Fitting a nanobody to a bifunctional RNase H/acid phosphatase

How does a protein grip a surface where valines and leucines lie among charged side chains and exposed backbone? Covering the greasy parts is favorable, but each polar group stripped of water needs a new partner. That is the problem at this site, made of strands, loops and helices, on the bifunctional RNase H/acid phosphatase from the Microgenomates group.

The target sequence: MSTLTIHTDGGSRGNPGPAACAAVFLNPDREVVYSTSRYLGHTTNNEAEYRGVILALETILADLNKYSEFSSLQFVLDSELVVFQLTGRYKIKNTNLQQLATTTHQLIRQINKPTSFTHVKRHLNTLPDELLNQELDRH

The starting nanobody: QVQLVESGGGLVQAEGSLRLSCLVSGDVDRPYIMGWYRQAPGKQREFVARILSGGNTKYADSVRGRFTISKDNSKKTLYLQMGSLQPEDTAVYYCRLLTDLPYWGQGTQVTVSS

Folding the sequences together gives this model.
């Protein structure tokens, strides 16, 4: 039984403003086995956080064979709001965030692996934060 | 605290080869990404290659097939094997380590003469 741990982050410079997201994939030995980032144009911090999760799920879905050895997915974010919205502890009032949460759950169903979401403090989520800032600096 | 020390730069003729090394001092007991960047005179610093702590590599299109990034965990050293060097590869080459903070080396000059 092995878990793929995925650290994601998203952010904007201004809210809304130029935004990016990133994902970092860790194996059970805590080695980085994949990383990716994406420029998002202008969006909000919360939308960028969701798009980081979606970027990771799209990456897995596009290459299911590469990730077939992992029996479960564990997402790690430094956004309490996004984690609690995705786990059902918070109602989602914002229409854009509702759509992003729906897309997230649809991708999880397509991948068909047990998936969990964990909130951590910002200093425990530094790799994707640095990657998204590199993405922003290129734009 | 982590420090990066590059070596292996120098003057080489076109079509020649060099191997750059980057010694990592200090403990990196956490997930990391390492890479090489370069900056030619009058140009912006550009990505060359990176390696994930799990071994996956990525290259800039301009160096793919000519350069190879690798690491030796026992020696705490990152390498860049550069082959088929051309004058446009002339630059200062920088080692980078990304963990909780980005770290840069001081750079090593590579000069390719025609």
């Amino acid at each position: 039984m092995s878990t793929l741990t995925i650290h994601t982050d998203g952010g904007s410079r201004g809210n809304p403003g130029p935004a990016a997201c990133a994902a970092v994939f860790l194996n059970p030995d805590r080695e980085v086995v994949y990383s990716t980032s994406r420029y998002l144009g202008h969006t909000t911090n919360n939308e960028a956080e969701y798009r980081g999760v979606i970027l990771a799920l799209e990456t897995i879905l596009a290459d299911l064979n590469k990730y077939s050895e992992f029996s479960s997915l564990q997402f790690v974010l430094d956004s309490e709001l996004v984690v609690f919205q995705l786990t059902g502890r918070y109602k989602i009032k914002n229409t854009n965030l509702q759509q992003l949460a729906t897309t997230t759950h649809q991708l999880i169903r397509q991948i068909n692996k047990p998936t969990s979401f964990t909130h951590v403090k910002r200093h425990l989520n530094t790799l994707p934060d640095e990657l998204l800032n590199q993405e922003l600096d290129r734009h | 605290q982590v420090q990066l020390v590059e070596s292996g730069g120098g003057l080489v003729q076109a079509e020649g080869s060099l191997r750059l090394s980057c010694l990592v001092s200090g403990d990196v007991d956490r997930p990391y990404i390492m890479g090489w960047y370069r900056q030619a005179p009058g140009k912006q610093r550009e990505f060359v290659a990176r390696i994930l702590s799990g071994g996956n590599t990525k290259y800039a299109d301009s160096v793919r097939g000519r350069f190879t990034i690798s690491k030796d965990n026992s020696k705490k050293t990152l390498y860049l094997q550069m082959g088929s060097l051309q004058p446009e590869d002339t630059a200062v080459y920088y080692c980078r380590l990304l963990t909780d903070l980005p770290y840069w080396g001081q750079g090593t000059q590579v000069t390719v003469s025609s």

Residues are numbered sequentially along each chain, not by an antibody scheme. Every structure and outcome here is computed, presumably a reasonable guess but never a measurement. Each round mutates the best design so far, the incumbent, and is judged against it.

1. Is P31I, in CDR1, a gain, a loss or a wash? A predicted loss. The binder's P31 rests against target L26, and with isoleucine there the complex has no reliable modelled arrangement. Both side chains are nonpolar, so proline may matter for its compact shape or its restraint on the loop. P31 stays.

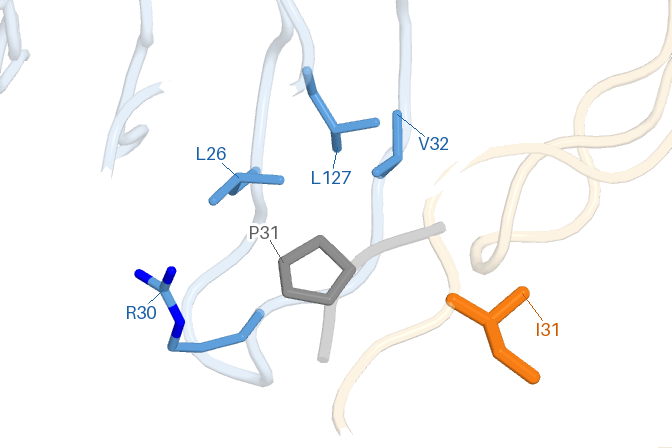
P31I laid onto the earlier design's pose, with the old side chain gray, the new one orange and target L26, R30, V32 and L127 blue. Each close-up shows one of several predicted models, with close polar atoms joined by dashes; the description keeps to bonds found in a majority of the models.

2. What does L52N/S53Y, in CDR2, mean for binding? Reduced binding is predicted, and the pair is dropped. Binder L52 lies against target V32, V33 and Y34, while binder S53 hydrogen-bonds to the backbone of target V32. The variant cannot be placed with confidence. Either lost nonpolar packing or added bulk could be responsible.

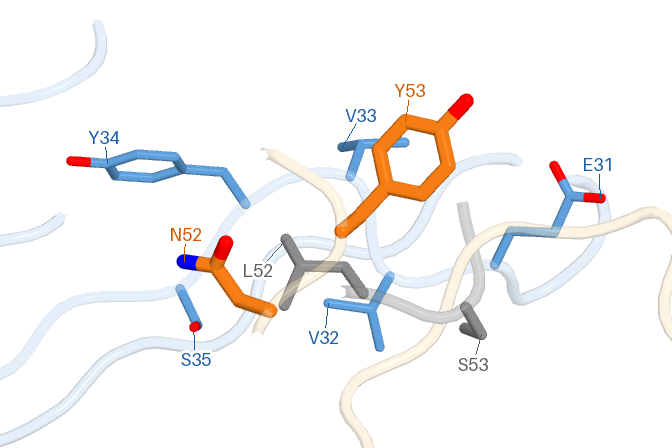
L52N/S53Y beside target residues E31 through S35.

3. How does L98A/T99S, in CDR3, affect affinity? Predicted affinity increases, and both mutations are kept. Binder L98 touches target L127 and E130, whereas alanine retains only E130. Position 99 goes from grazing the target to making a backbone hydrogen bond with its T126, and binder P31 now reaches target L127. Smaller side chains may let the helix settle closer, though neither mutation can be credited alone.

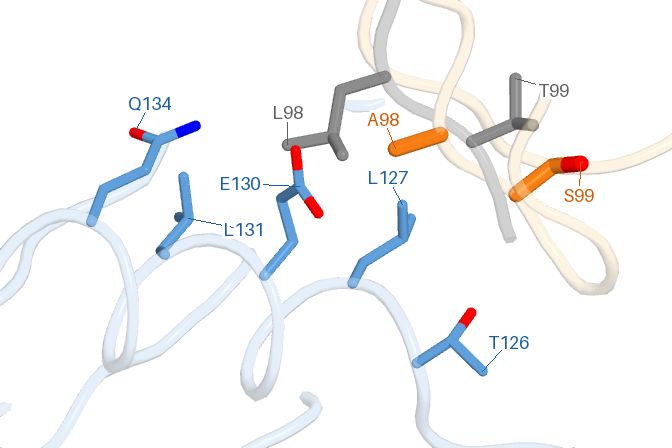
L98A/T99S with target T126, L127, E130, L131 and Q134.

4. Up, down or flat: where does R30K send binding? Up, by prediction, so lysine joins the incumbent. The binder's arginine in CDR1 only brushes the target's own R30. Lysine packs against target R30 and E31 and forms a salt bridge with the latter. Since the charge is unchanged, the benefit probably comes from how the shorter side chain positions it.

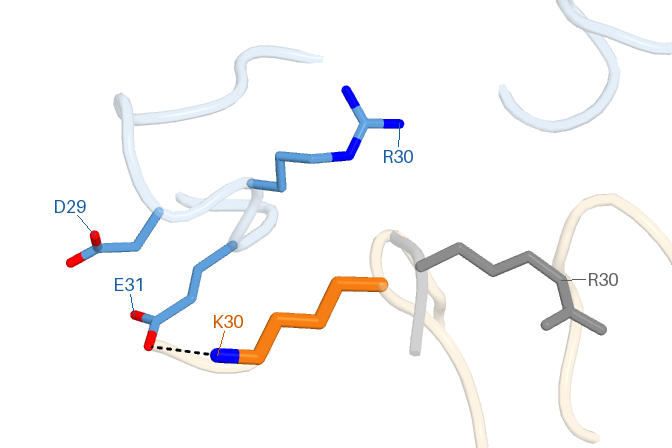
The binder's R30K with target D29, R30 and E31.

5. Does Y32I make a stronger binder than the incumbent? No, it is predicted to be far weaker. Binder Y32, in CDR1, scarcely meets target V32 and L127, yet the isoleucine variant finds no convincing fit. Such faint contacts do not explain so large a loss.

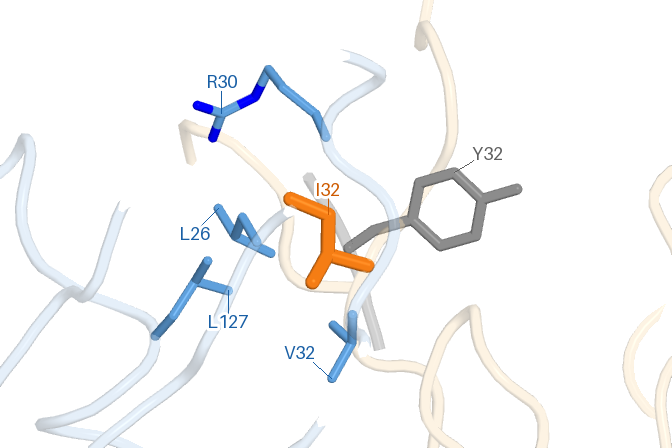
Y32I near target L26, R30, V32 and L127.

6. And Y32K at the same position: gain, loss or wash? A large predicted loss, again without a dependable placement. With both a nonpolar and a charged replacement failing, we might infer that the aromatic ring supports the binder's own loop. Y32 remains.

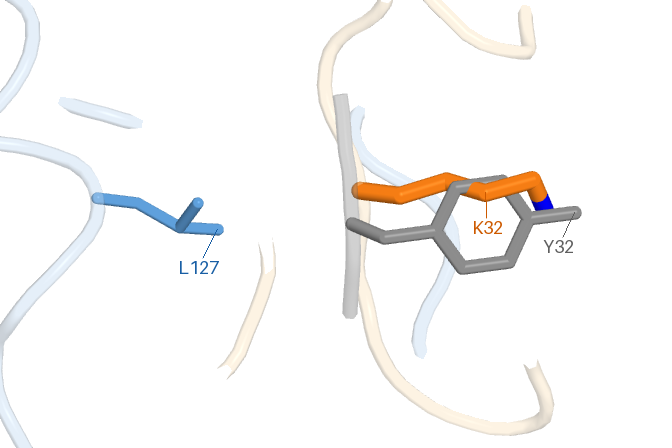
Y32K near target L127.

7. What is the consequence of K30R/P31I? Sharply reduced binding is expected. The pair replaces the lysine that bridges to target E31 and the proline that touches target L26 and L127, leaving the binding mode uncertain. This agrees with rounds 1 and 4, where each incoming residue is separately the poorer choice.

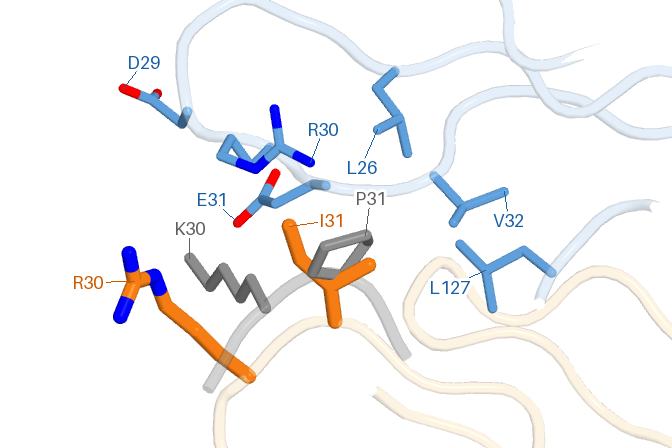
K30R/P31I with target L26, D29 through V32, and L127.

8. What does G54S, in CDR2, do to affinity? Computed affinity rises, and the serine is carried forward. In the incumbent, binder G54 makes only glancing contact with target V32. Serine sits against target V33 and hydrogen-bonds to its backbone, while binder D100 picks up target L124. A small hydroxyl side chain seems well suited to this accessible backbone.

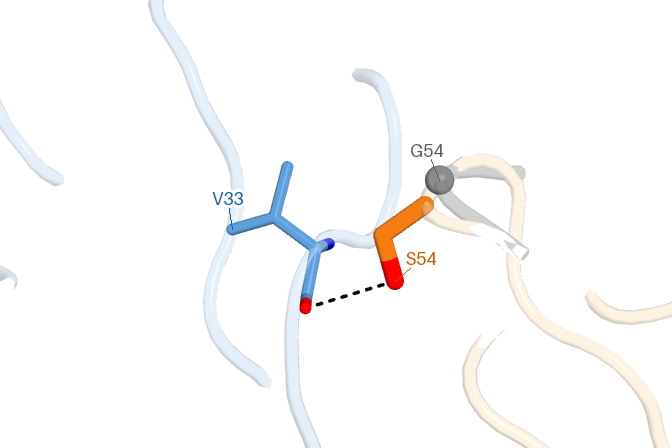
G54S beside target V33.

9. Does S54Y move binding up, down or not at all? Far down, in the prediction, so serine stays. Its hydrogen bond and packing with target V33 give way to a complex with no trustworthy arrangement. The ring may lack room in CDR2 as the loop currently stands.

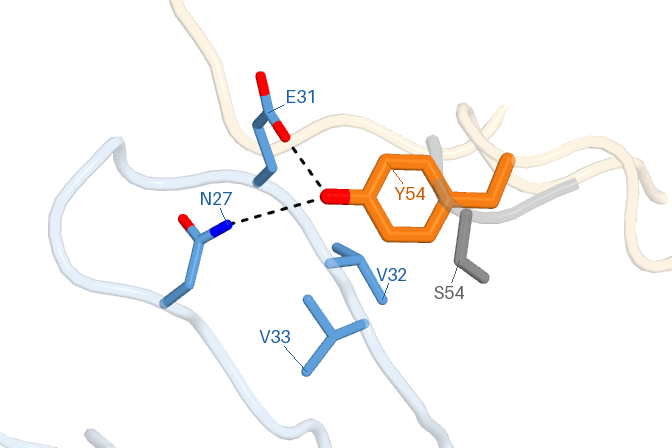
S54Y with target N27, E31, V32 and V33.

10. Is the CDR2 variant S53V/N56D stronger than the incumbent? No, much weaker as modelled. Binder S53 touches target E31 and makes two hydrogen bonds to the backbone of target V32. Valine keeps the packing but neither bond, and binder S54 stops packing against target V33. Position 56 only skims target Y34 before and after. The missing bonds are a plausible cause, although the new negative charge may contribute.

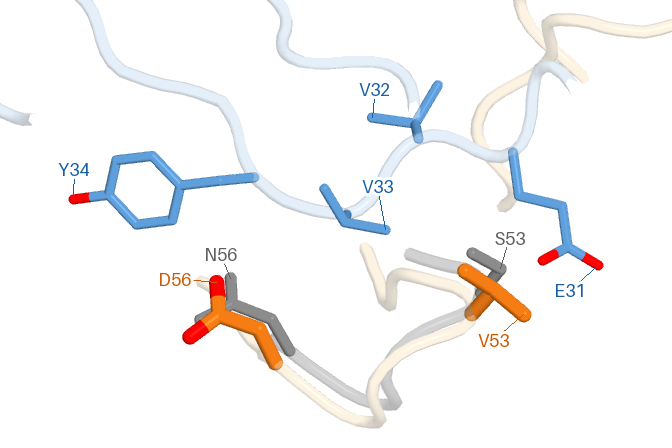
S53V/N56D with target E31, V32, V33 and Y34.

11. Gain, loss or wash for R50T/S53H? A heavy predicted loss. In CDR2, R50 hydrogen-bonds to target S35 and S53 holds the backbone of target V32, but the variant has no reliable placement. Every replacement of S53 so far has fared badly, always alongside a second mutation, so the case for serine is only suggestive.

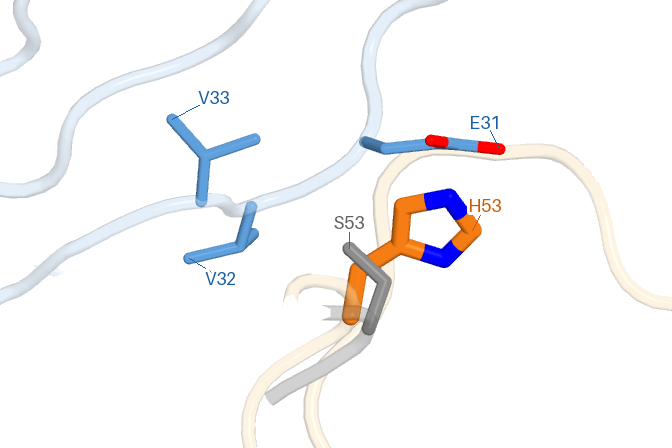
S53H laid onto the earlier design's pose, with target E31, V32 and V33.

12. How would you sum up K30R/P31L? Greatly reduced predicted binding. As in round 7, the CDR1 residues that engage target E31, L26 and L127 are replaced, and no clear fit emerges. With arginine next door, leucine appears no more able than isoleucine to stand in for proline.

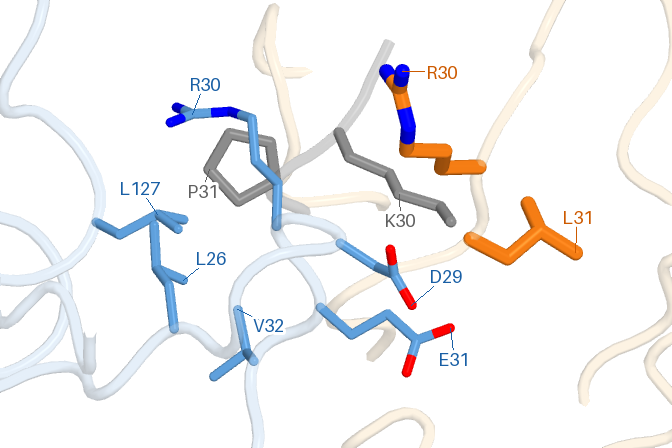
K30R/P31L laid onto the earlier design's pose, with target L26, D29 through V32, and L127.

13. What effect does L52V have on affinity? Modelled affinity increases, giving a new incumbent. Leucine touches target V32 and Y34, and valine only V32. Elsewhere, binder I33 gains target V24 and L131, and binder K30 bonds to the backbone of target D29, although binder D100 leaves target L124. Trimming CDR2 apparently lets CDR1 seat better.

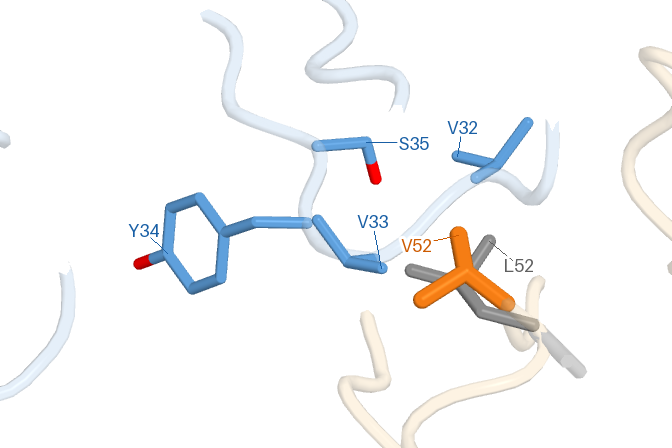
L52V with target V32, V33, Y34 and S35.

14. Up, down or flat for I33L/R50K? Steeply down, by prediction. Binder I33 nestles among target V24, V32, L127 and L131, while binder R50 lies on target L131 and hydrogen-bonds to target S35, S37 and Q134. The variant cannot be confidently positioned. Both mutations look conservative, but leucine branches differently and lysine lacks arginine's broad array of donors, so either could matter.

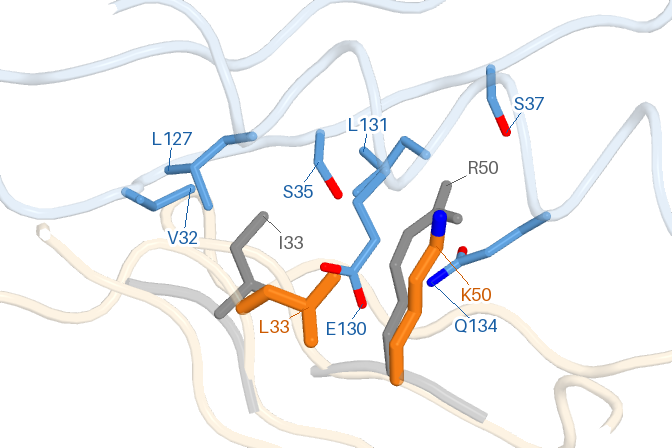
I33L/R50K laid onto the earlier design's pose, with target residues including V32, S35, S37, L127, L131 and Q134.

15. Does S54Y/L101R bind more strongly than the incumbent? Yes, it is predicted to, and both mutations are kept. Where serine engages only target V33, tyrosine lies against target E31 and V33, hydrogen-bonds to target N27 and pairs backbone to backbone with target V32. Binder S53 gains packing and a bond with target E31 but gives up one bond to target V32. Binder A98 gains contact with target E130, and binder R50 loses target S35. Position 101, in CDR3, has no steady contact either way. Why the contrast with round 9? The smaller valine now at binder position 52 may make room for the ring, though an effect of L101R cannot be excluded.

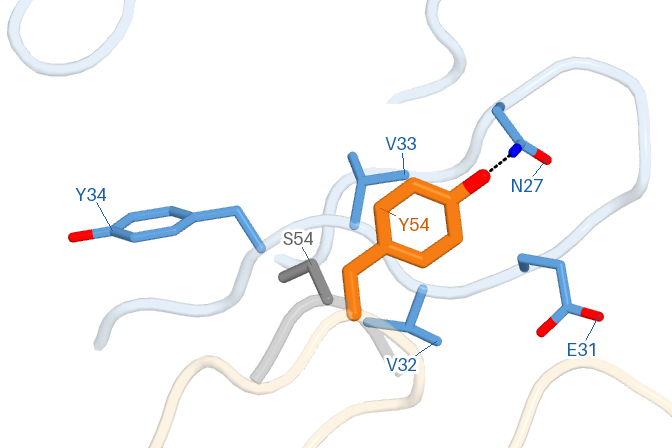
S54Y with target N27 and E31 through Y34.

16. Is R50S a gain, a loss or a wash? A computed loss, so arginine stays. Serine keeps neither the bonds to target S37 and Q134 nor the packing on target L131. Binder I33 also loses target V24 and L131, and binder K30 its bond to target D29. New contacts form with target V33 and T126, but binder R64 approaches the like-charged target R138. The long arginine at 50 probably steadies the interface by spanning strand and helix.

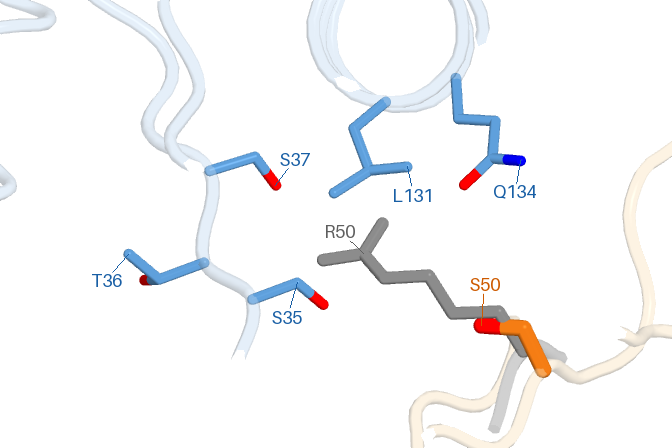
R50S with target S35, T36, S37, L131 and Q134.

17. What follows from I33L alone? Much reduced binding is predicted. Leucine still touches target V32, L127 and L131 but misses V24. Binder K30 loses its bond to target D29, and binder S53 its hold on target E31. As the two side chains are isomers, shape is the likely explanation, and I33 is retained.

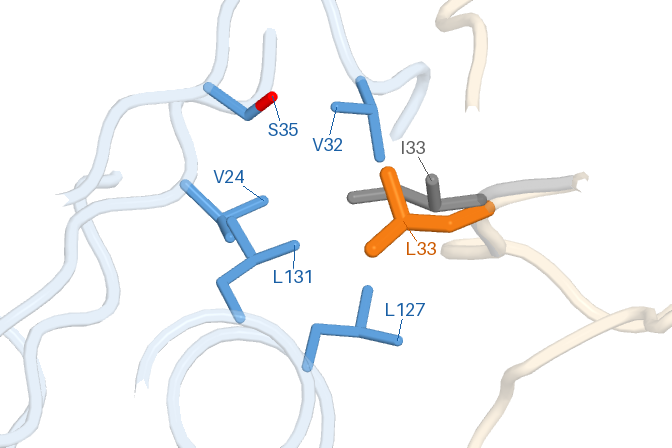
I33L with target V24, V32, S35, L127 and L131.

18. How does affinity respond to V52L? Predicted affinity falls a long way. Valine sits against target V32, while restoring leucine leaves no credible placement. Earlier incumbents tolerate L52 alongside G54 or S54, but both designs combining it with Y54 do very poorly, which suggests that the two bulky binder residues are incompatible.

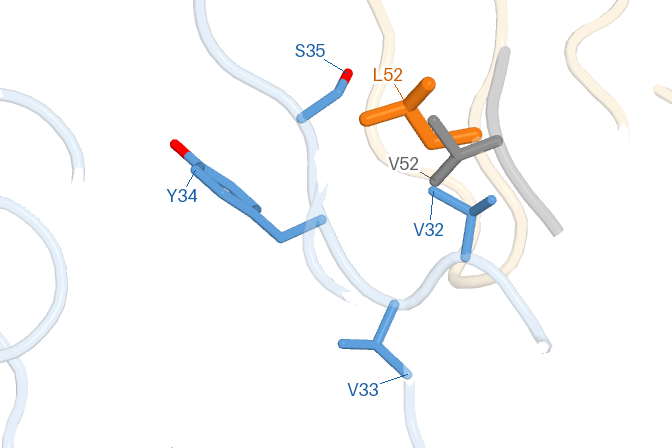
V52L laid onto the earlier design's pose, with target V32, V33, Y34 and S35.

The best design overall is therefore that of round 15. It carries R30K/L52V/G54Y/L98A/T99S/L101R, has a confidently modelled interface and is predicted to bind far better than the start.

Its sequence: QVQLVESGGGLVQAEGSLRLSCLVSGDVDKPYIMGWYRQAPGKQREFVARIVSYGNTKYADSVRGRFTISKDNSKKTLYLQMGSLQPEDTAVYYCRLASDRPYWGQGTQVTVSS

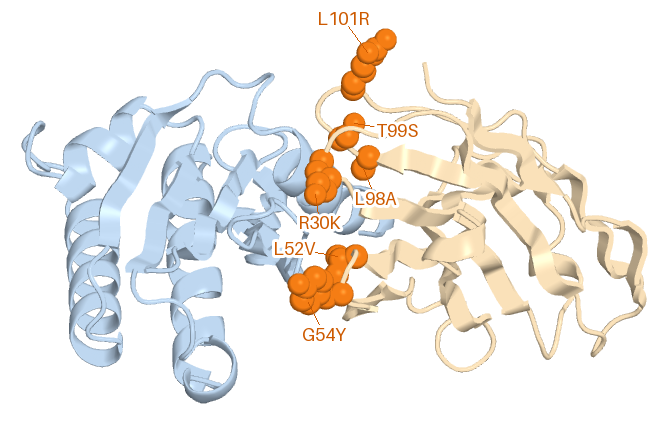
The final complex, with the target pale blue, the binder pale orange and the side chains that differ from the start as orange spheres.

So what does this target want? In CDR1, the predictions favor lysine at 30 to pair with target E31, proline at 31 against target L26 and L127, and isoleucine at 33 in the nonpolar patch of target V24, V32, L127 and L131. They also favor keeping binder Y32, despite its slight contact.

In CDR2, they favor arginine at 50 to reach target S37 and Q134, a compact valine at 52, and probably serine at 53 along the target's backbone. At 54, serine improves on glycine, and tyrosine succeeds only in the design that also has V52 and R101. In CDR3, the small pair A98 and S99 is preferred against the target's helix. Salt bridges from binder R96, K58 and D61 to target E130, E135 and R138, respectively, add to the modelled interface, though no round tests them.

The predictions argue against combining L52 with Y54, shortening R50, replacing P31 or Y32, and assuming that similar residues are interchangeable. Here even leucine for isoleucine carries a large predicted cost.